Binder replacements at the surface of N(4)-acetylcytidine amidohydrolase

The target is N(4)-acetylcytidine amidohydrolase from Vibrio vulnificus: MTAPTKMTFFSRFEADILAGKKTITIRDESEKDYQPGTTVEVSTLEEGRVFCQLKILSVEPIAFSELNEFHAEQENMTLATLKEVIQEIYPGIEQLYVIQYQRV

The starting minibinder: SAEREMAIARLGVMAIWRGYDEGRLDGAVEFAAETIRREVSSRGARKRIVHILKKALANLYVEGLPQEARKRNHRALEEVAQ

Modelled complex:
Amino acid sequence: MTAPTKMTFFSRFEADILAGKKTITIRDESEKDYQPGTTVEVSTLEEGRVFCQLKILSVEPIAFSELNEFHAEQENMTLATLKEVIQEIYPGIEQLYVIQYQRV
Amino acid sequence: SAEREMAIARLGVMAIWRGYDEGRLDGAVEFAAETIRREVSSRGARKRIVHILKKALANLYVEGLPQEARKRNHRALEEVAQ
């Protein structure tokens, strides 16, 4: 099984990623296979436009109940809203994955 | 095909962004839902596309979308995935 080499974000996150303000993304199990130490090509979802490369630093499970203000800040939401949104997208989800990265 | 599936998802996301900016979000979500119903027969594919559109809708909360509008349009997208 090979590690993914591409990662996609909505374009509204591009500036924050490039500035180093957004350093994690929270994904579900289907996107857990990124490997620390590898570099991924990053593109916008809307246009498929490549805008940078990120080095994956860690991929760590996190319980839904363990989401905190840092995770909410990274998504530009309040914690209450982040939890509500996650449950709307992933009804009943109990475990997510925090993928930490840095710009290369 | 995966390419066609992603093209439909991108169309839906762009429709939602533009619809929000133009004050016609409900119509844009309905357009995206109708497109999926017409063009996508696989339940798995519908779920994957709808999942992307739900994420796009959730991102509008940061832009100031009222909660009731978000929930209403979320339910509309859920119906397509069933």

All structures and binding effects here are computational predictions, not experimental measurements.

1. Is the interaction with the target likely to be reinforced by the binder replacements R10->V, K54->V and Y61->Q? Result: No, likely undermined. In the starting binder, R10 hydrogen-bonds to the backbone of target L45 and rests against target E46, K54 grazes target E88 and I89, and Y61 leans on target T81. The candidate cannot be placed reliably, so its contacts are unknown. The start remains the running best.

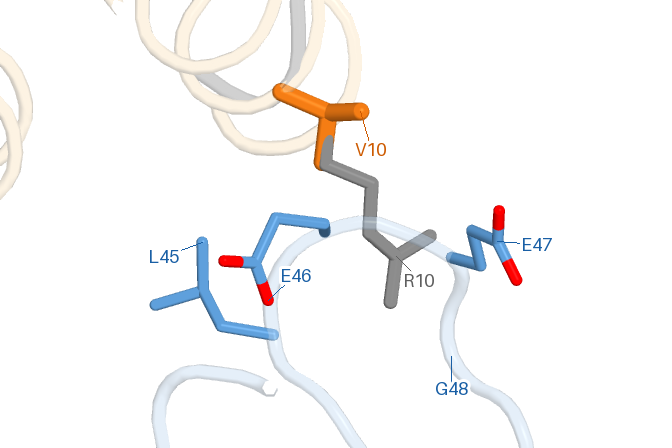
R10->V overlaid on the earlier pose near target L45, E46, E47 and G48, with the old side chain gray, the new one orange and target residues blue. In every panel, a dashed line is a polar contact in that particular model; the text follows the consensus of the predictions, so the two can differ.

2. Are R10->A, H51->R and Y61->A together expected to enhance or reduce affinity? Result: Expected to reduce it. The binder's H51 touches and hydrogen-bonds to target Y90. Arginine may fit poorly there, and the alanines lack the reach of R10 and Y61, but no dependable pose emerges and the effects cannot be separated.

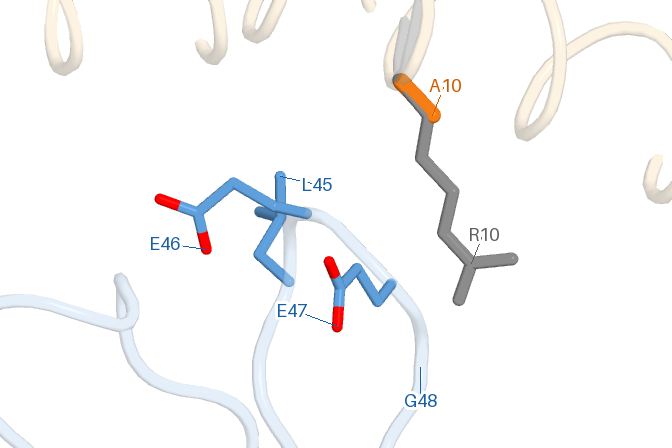
R10->A overlaid on the earlier pose, beside target L45, E46, E47 and G48.

3. May I ask whether R70->D is good or bad news for binding? Result: Bad news, by prediction. R70, on the binder's fourth helix, forms salt bridges with target E84 and E88. The new contacts are uncertain, but those glutamates would probably repel an aspartate.

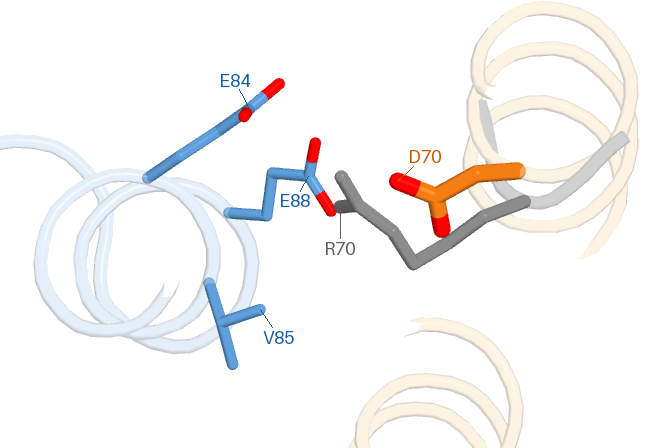
R70->D overlaid on the earlier pose, beside target E84, V85 and E88.

4. Can you tell me whether R10->N, Y61->H and V62->W improve or worsen binding? Result: They are predicted to worsen it. The binder's V62 sits against target R12 and M77, where tryptophan may be too bulky, while the other replacements shorten contacting side chains. The candidate has no trustworthy pose, and no single replacement can be blamed.

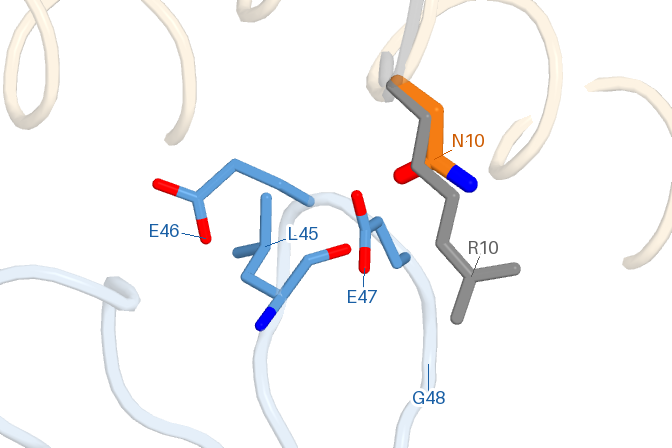
R10->N overlaid on the earlier pose, near target L45, E46, E47 and G48.

5. Does Y61->T represent an improvement in binding? Result: No, a predicted regression. Y61, on the binder's third helix, lies against target T81. Threonine's placement is uncertain, but it offers less surface and suits a helix less well, either of which could explain the loss.

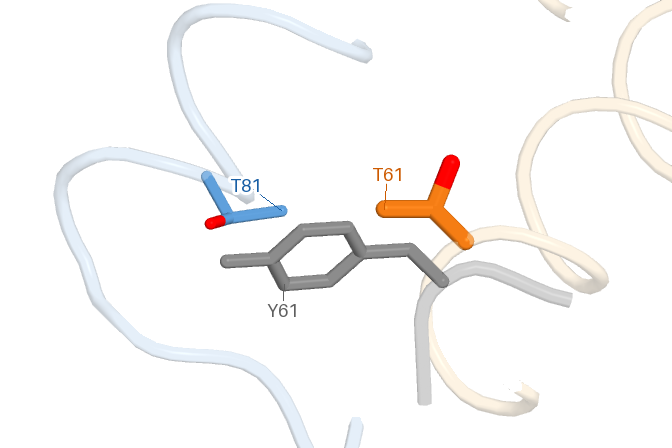
Y61->T beside target T81.

6. Is the interaction likely to be reinforced by H74->K? Result: No, likely left as is. The binder trades a hydrogen bond to the backbone of target E88 for a salt bridge with its side chain, still resting against that residue. The exchange appears roughly even, and the start stays the running best.

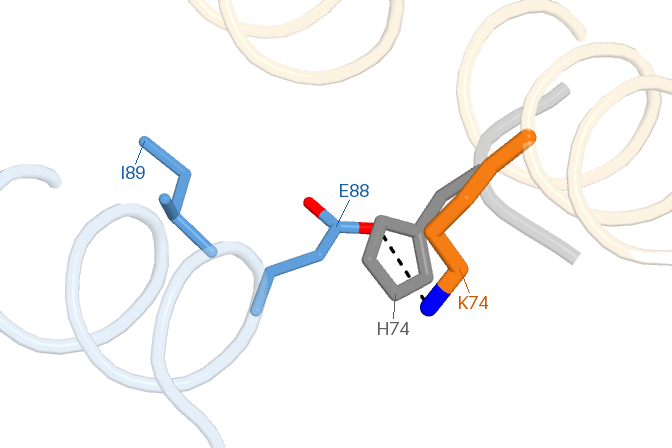
H74->K beside target E88 and I89.

7. Is W17->F expected to be affinity-enhancing or affinity-reducing? Result: Expected to be enhancing. On the binder's first helix, phenylalanine gives up tryptophan's hydrogen bond to target E46, keeps contact with target F10 and E46, and also reaches target R12. Binder D21 gains a salt bridge to that arginine, while binder N59 loses its hydrogen bond to it. The smaller ring may settle in better. This becomes the running best.

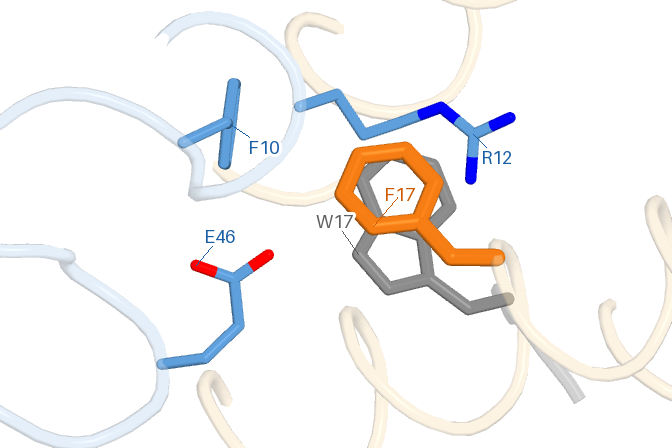
W17->F among target F10, R12 and E46.

8. Would K54->E, L60->F and R70->W be good or bad news for binding? Result: Very bad news, as computed. Binder K54 only brushes target E88 and I89, as binder L60 does target R12, and tryptophan cannot keep R70's salt bridges. Lost positive charge and added bulk are both plausible causes, but there is no reliable pose to examine.

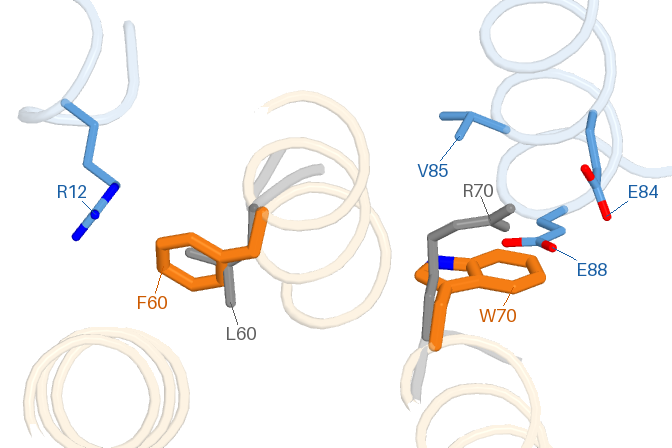
R70->W and L60->F overlaid on the earlier pose, with target R12, E84, V85 and E88.

9. Does E63->Y improve or worsen binding? Result: Neither; it looks neutral in the prediction. Tyrosine stays against target R12 without glutamate's salt bridge. Binder N59 and V62 pick up contacts with that arginine as binder F17 and D21 lose theirs, which may balance out. The running best keeps E63.

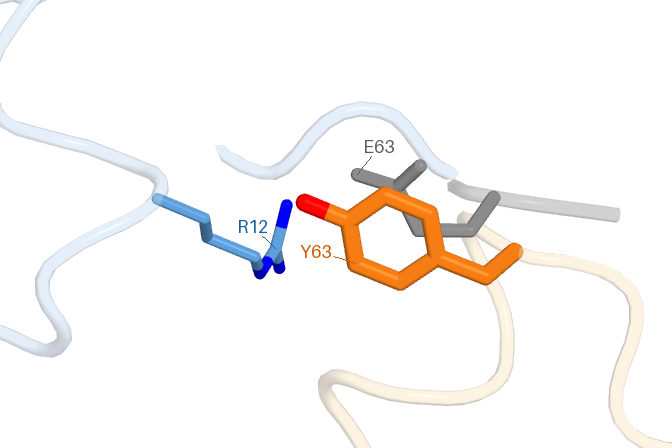
E63->Y beside target R12.

10. Does the candidate with K54->R, N59->D and K71->E represent an improvement in binding? Result: No, a predicted regression. In the running best, N59 nestles against target F10 and F13, and K71 pairs with target E84. Acids could be unwelcome beside both the rings and the glutamate, although the pose is uncertain and each replacement's share is unknown.

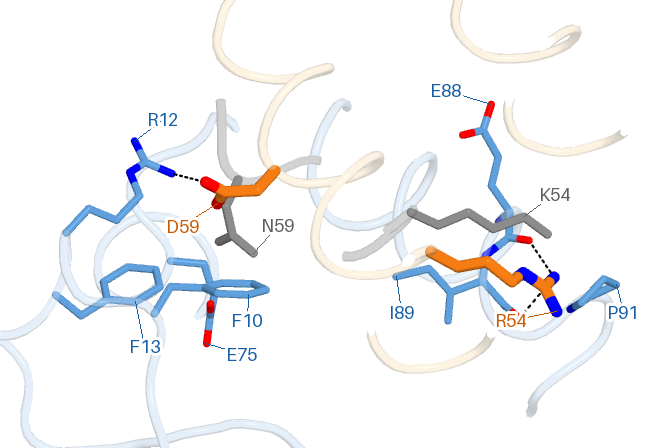
N59->D and K54->R with target F10, R12, F13, E75, E88, I89 and P91.

11. Is the interaction likely to be reinforced by R70->P? Result: No, likely undermined. Binder R70 bridges to target E84 and E88 and touches target V85. Proline cannot form salt bridges and probably distorts the fourth helix, though no dependable pose shows this.

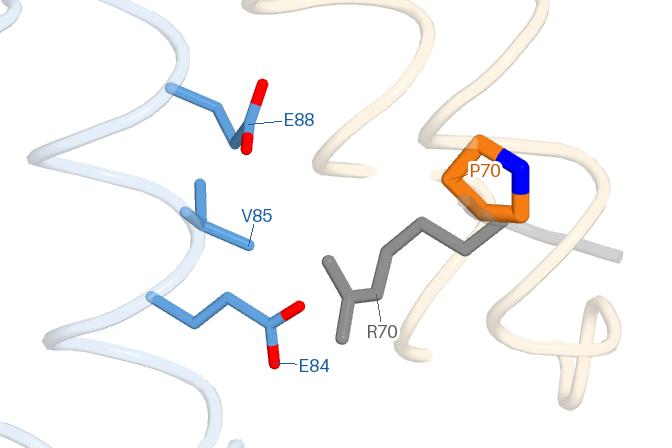
R70->P near target E84, V85 and E88.

12. Is H51->I expected to enhance or reduce affinity? Result: Expected to enhance it greatly. On the binder's third helix, histidine touches target I89 and Y90, and isoleucine only Y90. However, binder K54 now hydrogen-bonds to the backbone of target E88 and lies against target I89, while binder K55 meets target Y90. A nonpolar side chain may seat this helix better. The candidate becomes the running best.

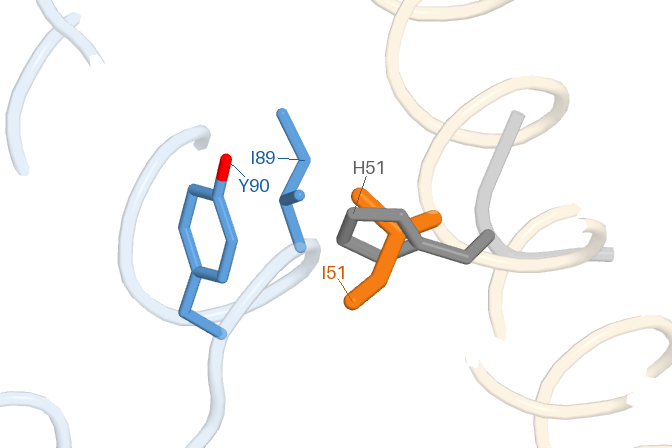
H51->I beside target I89 and Y90.

13. May I ask whether K54->E alone is good or bad news for binding? Result: Very bad news, by prediction. Glutamate still touches target I89 but cannot donate lysine's hydrogen bond to the backbone of target E88, whose charge may also repel it. Binder H74 loses its hydrogen bond to that residue too. This replacement could account for much of candidate 8's decline.

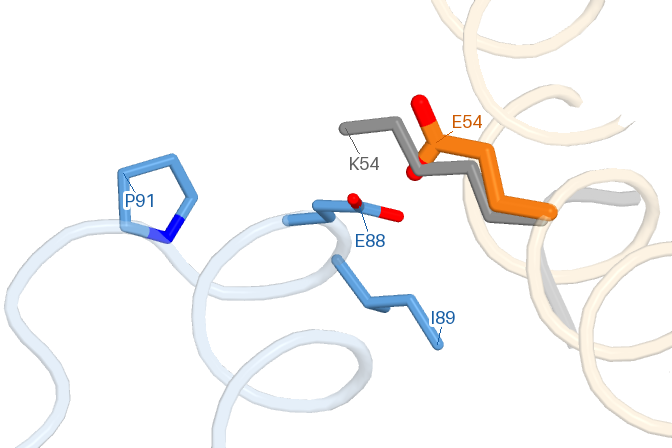
K54->E near target E88, I89 and P91.

14. Can you tell me whether K55->M improves or worsens binding? Result: Neither, as modelled. Methionine retains the contacts with target F10, I89 and Y90 but drops the hydrogen bond to Y90. A long side chain therefore seems to matter more here than a charged tip. The running best keeps K55.

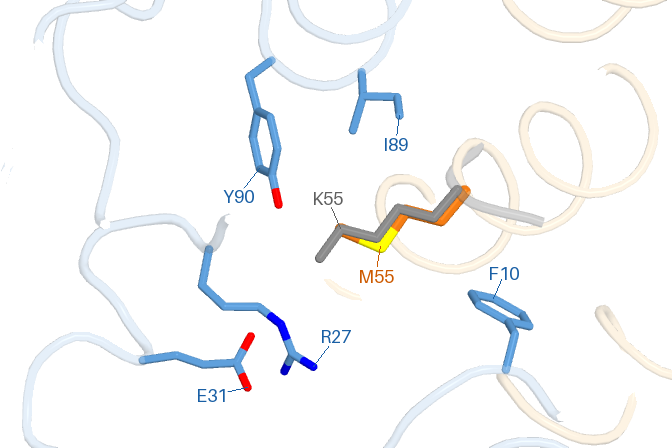
K55->M among target F10, R27, E31, I89 and Y90.

15. Does A56->L represent an improvement in binding? Result: No, a computed regression. Both side chains touch target F10, but with leucine, binder V13 loses that ring and binder R10 no longer rests against target L45 and E46. The extra bulk may nudge the first helix away.

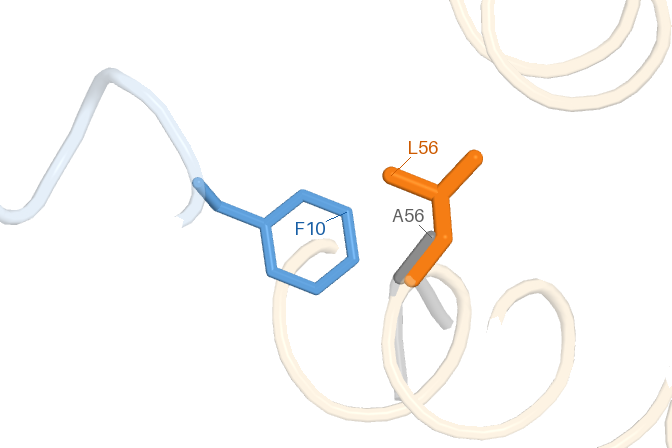
A56->L beside target F10.

16. Is the interaction likely to be reinforced by Q67->R? Result: Yes, likely reinforced. In the running best, this fourth-helix glutamine only skims target E84, whereas arginine forms a salt bridge with it. Binder K71 also gains one with target E88. Longer reach and positive charge appear to suit this acidic helix, and R67 is carried forward.

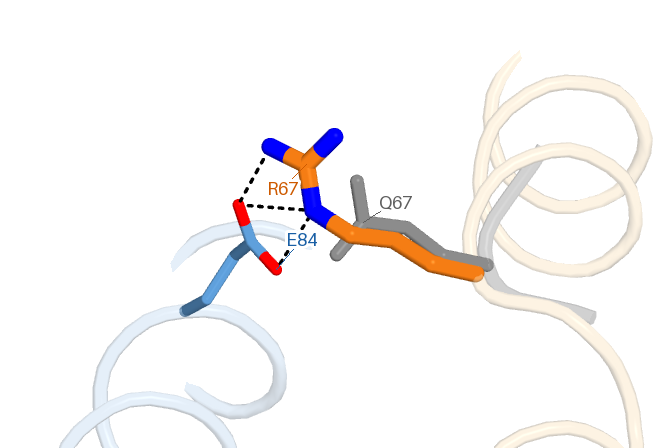
Q67->R beside target E84.

17. Are D21->E, R70->F and H74->M together expected to enhance or reduce affinity? Result: Expected to enhance it. Binder D21 pairs with target R12 in the running best, but E21 finds no lasting partner. F70 and M74 give up salt bridges and a hydrogen bond, respectively, and lie against target E88, with M74 also reaching target I89. Binder Y61 gains a hydrogen bond to target E84, and binder K54 one to the backbone of target I89. A closer fit may outweigh the lost polar contacts, though no replacement can be credited alone. All three are kept.

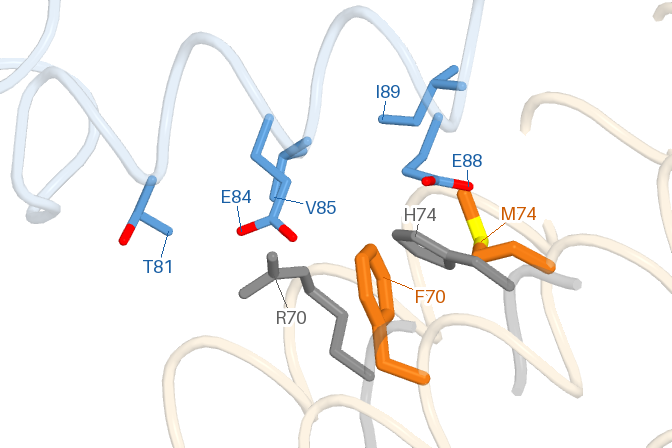
R70->F and H74->M with target T81, E84, V85, E88 and I89.

Candidate 17 is the best overall, with a confidently modelled interface and far better predicted binding than the start. It carries W17->F, D21->E, H51->I, Q67->R, R70->F and H74->M: SAEREMAIARLGVMAIFRGYEEGRLDGAVEFAAETIRREVSSRGARKRIVIILKKALANLYVEGLPREAFKRNMRALEEVAQ

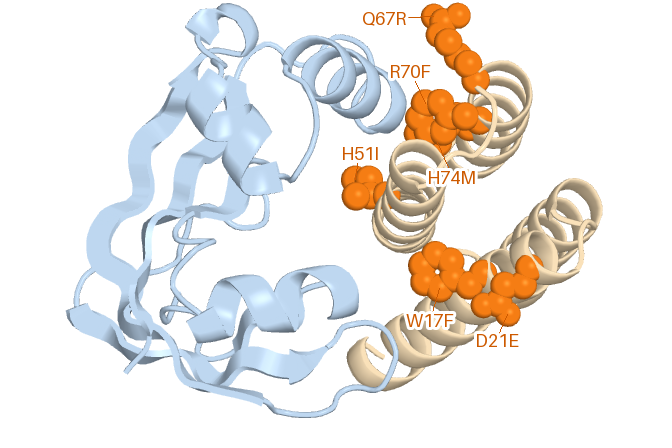
The whole final complex, with the target pale blue, the binder pale orange and side chains that differ from the start as orange spheres.

Around target F10, L45 and E46, the predictions favor a snug fit without excess bulk: phenylalanine over tryptophan at binder position 17 and alanine over leucine at 56, alongside binder R10, V13 and N59. Near target E88, I89 and Y90, they favor a nonpolar isoleucine at binder position 51, a lysine at 54 that can hydrogen-bond to the target backbone, and a long side chain, charged or not, at 55.

Along the target helix from T81 to I89, they favor tyrosine at binder position 61 and positive charge at 67, probably also at 71. Binder positions 70 and 74 can be phenylalanine and methionine, at least together and in the company of R67 and E21. The choices to avoid are acids at binder positions 54 and 70, proline at 70, a smaller side chain at 61 and added bulk at 56.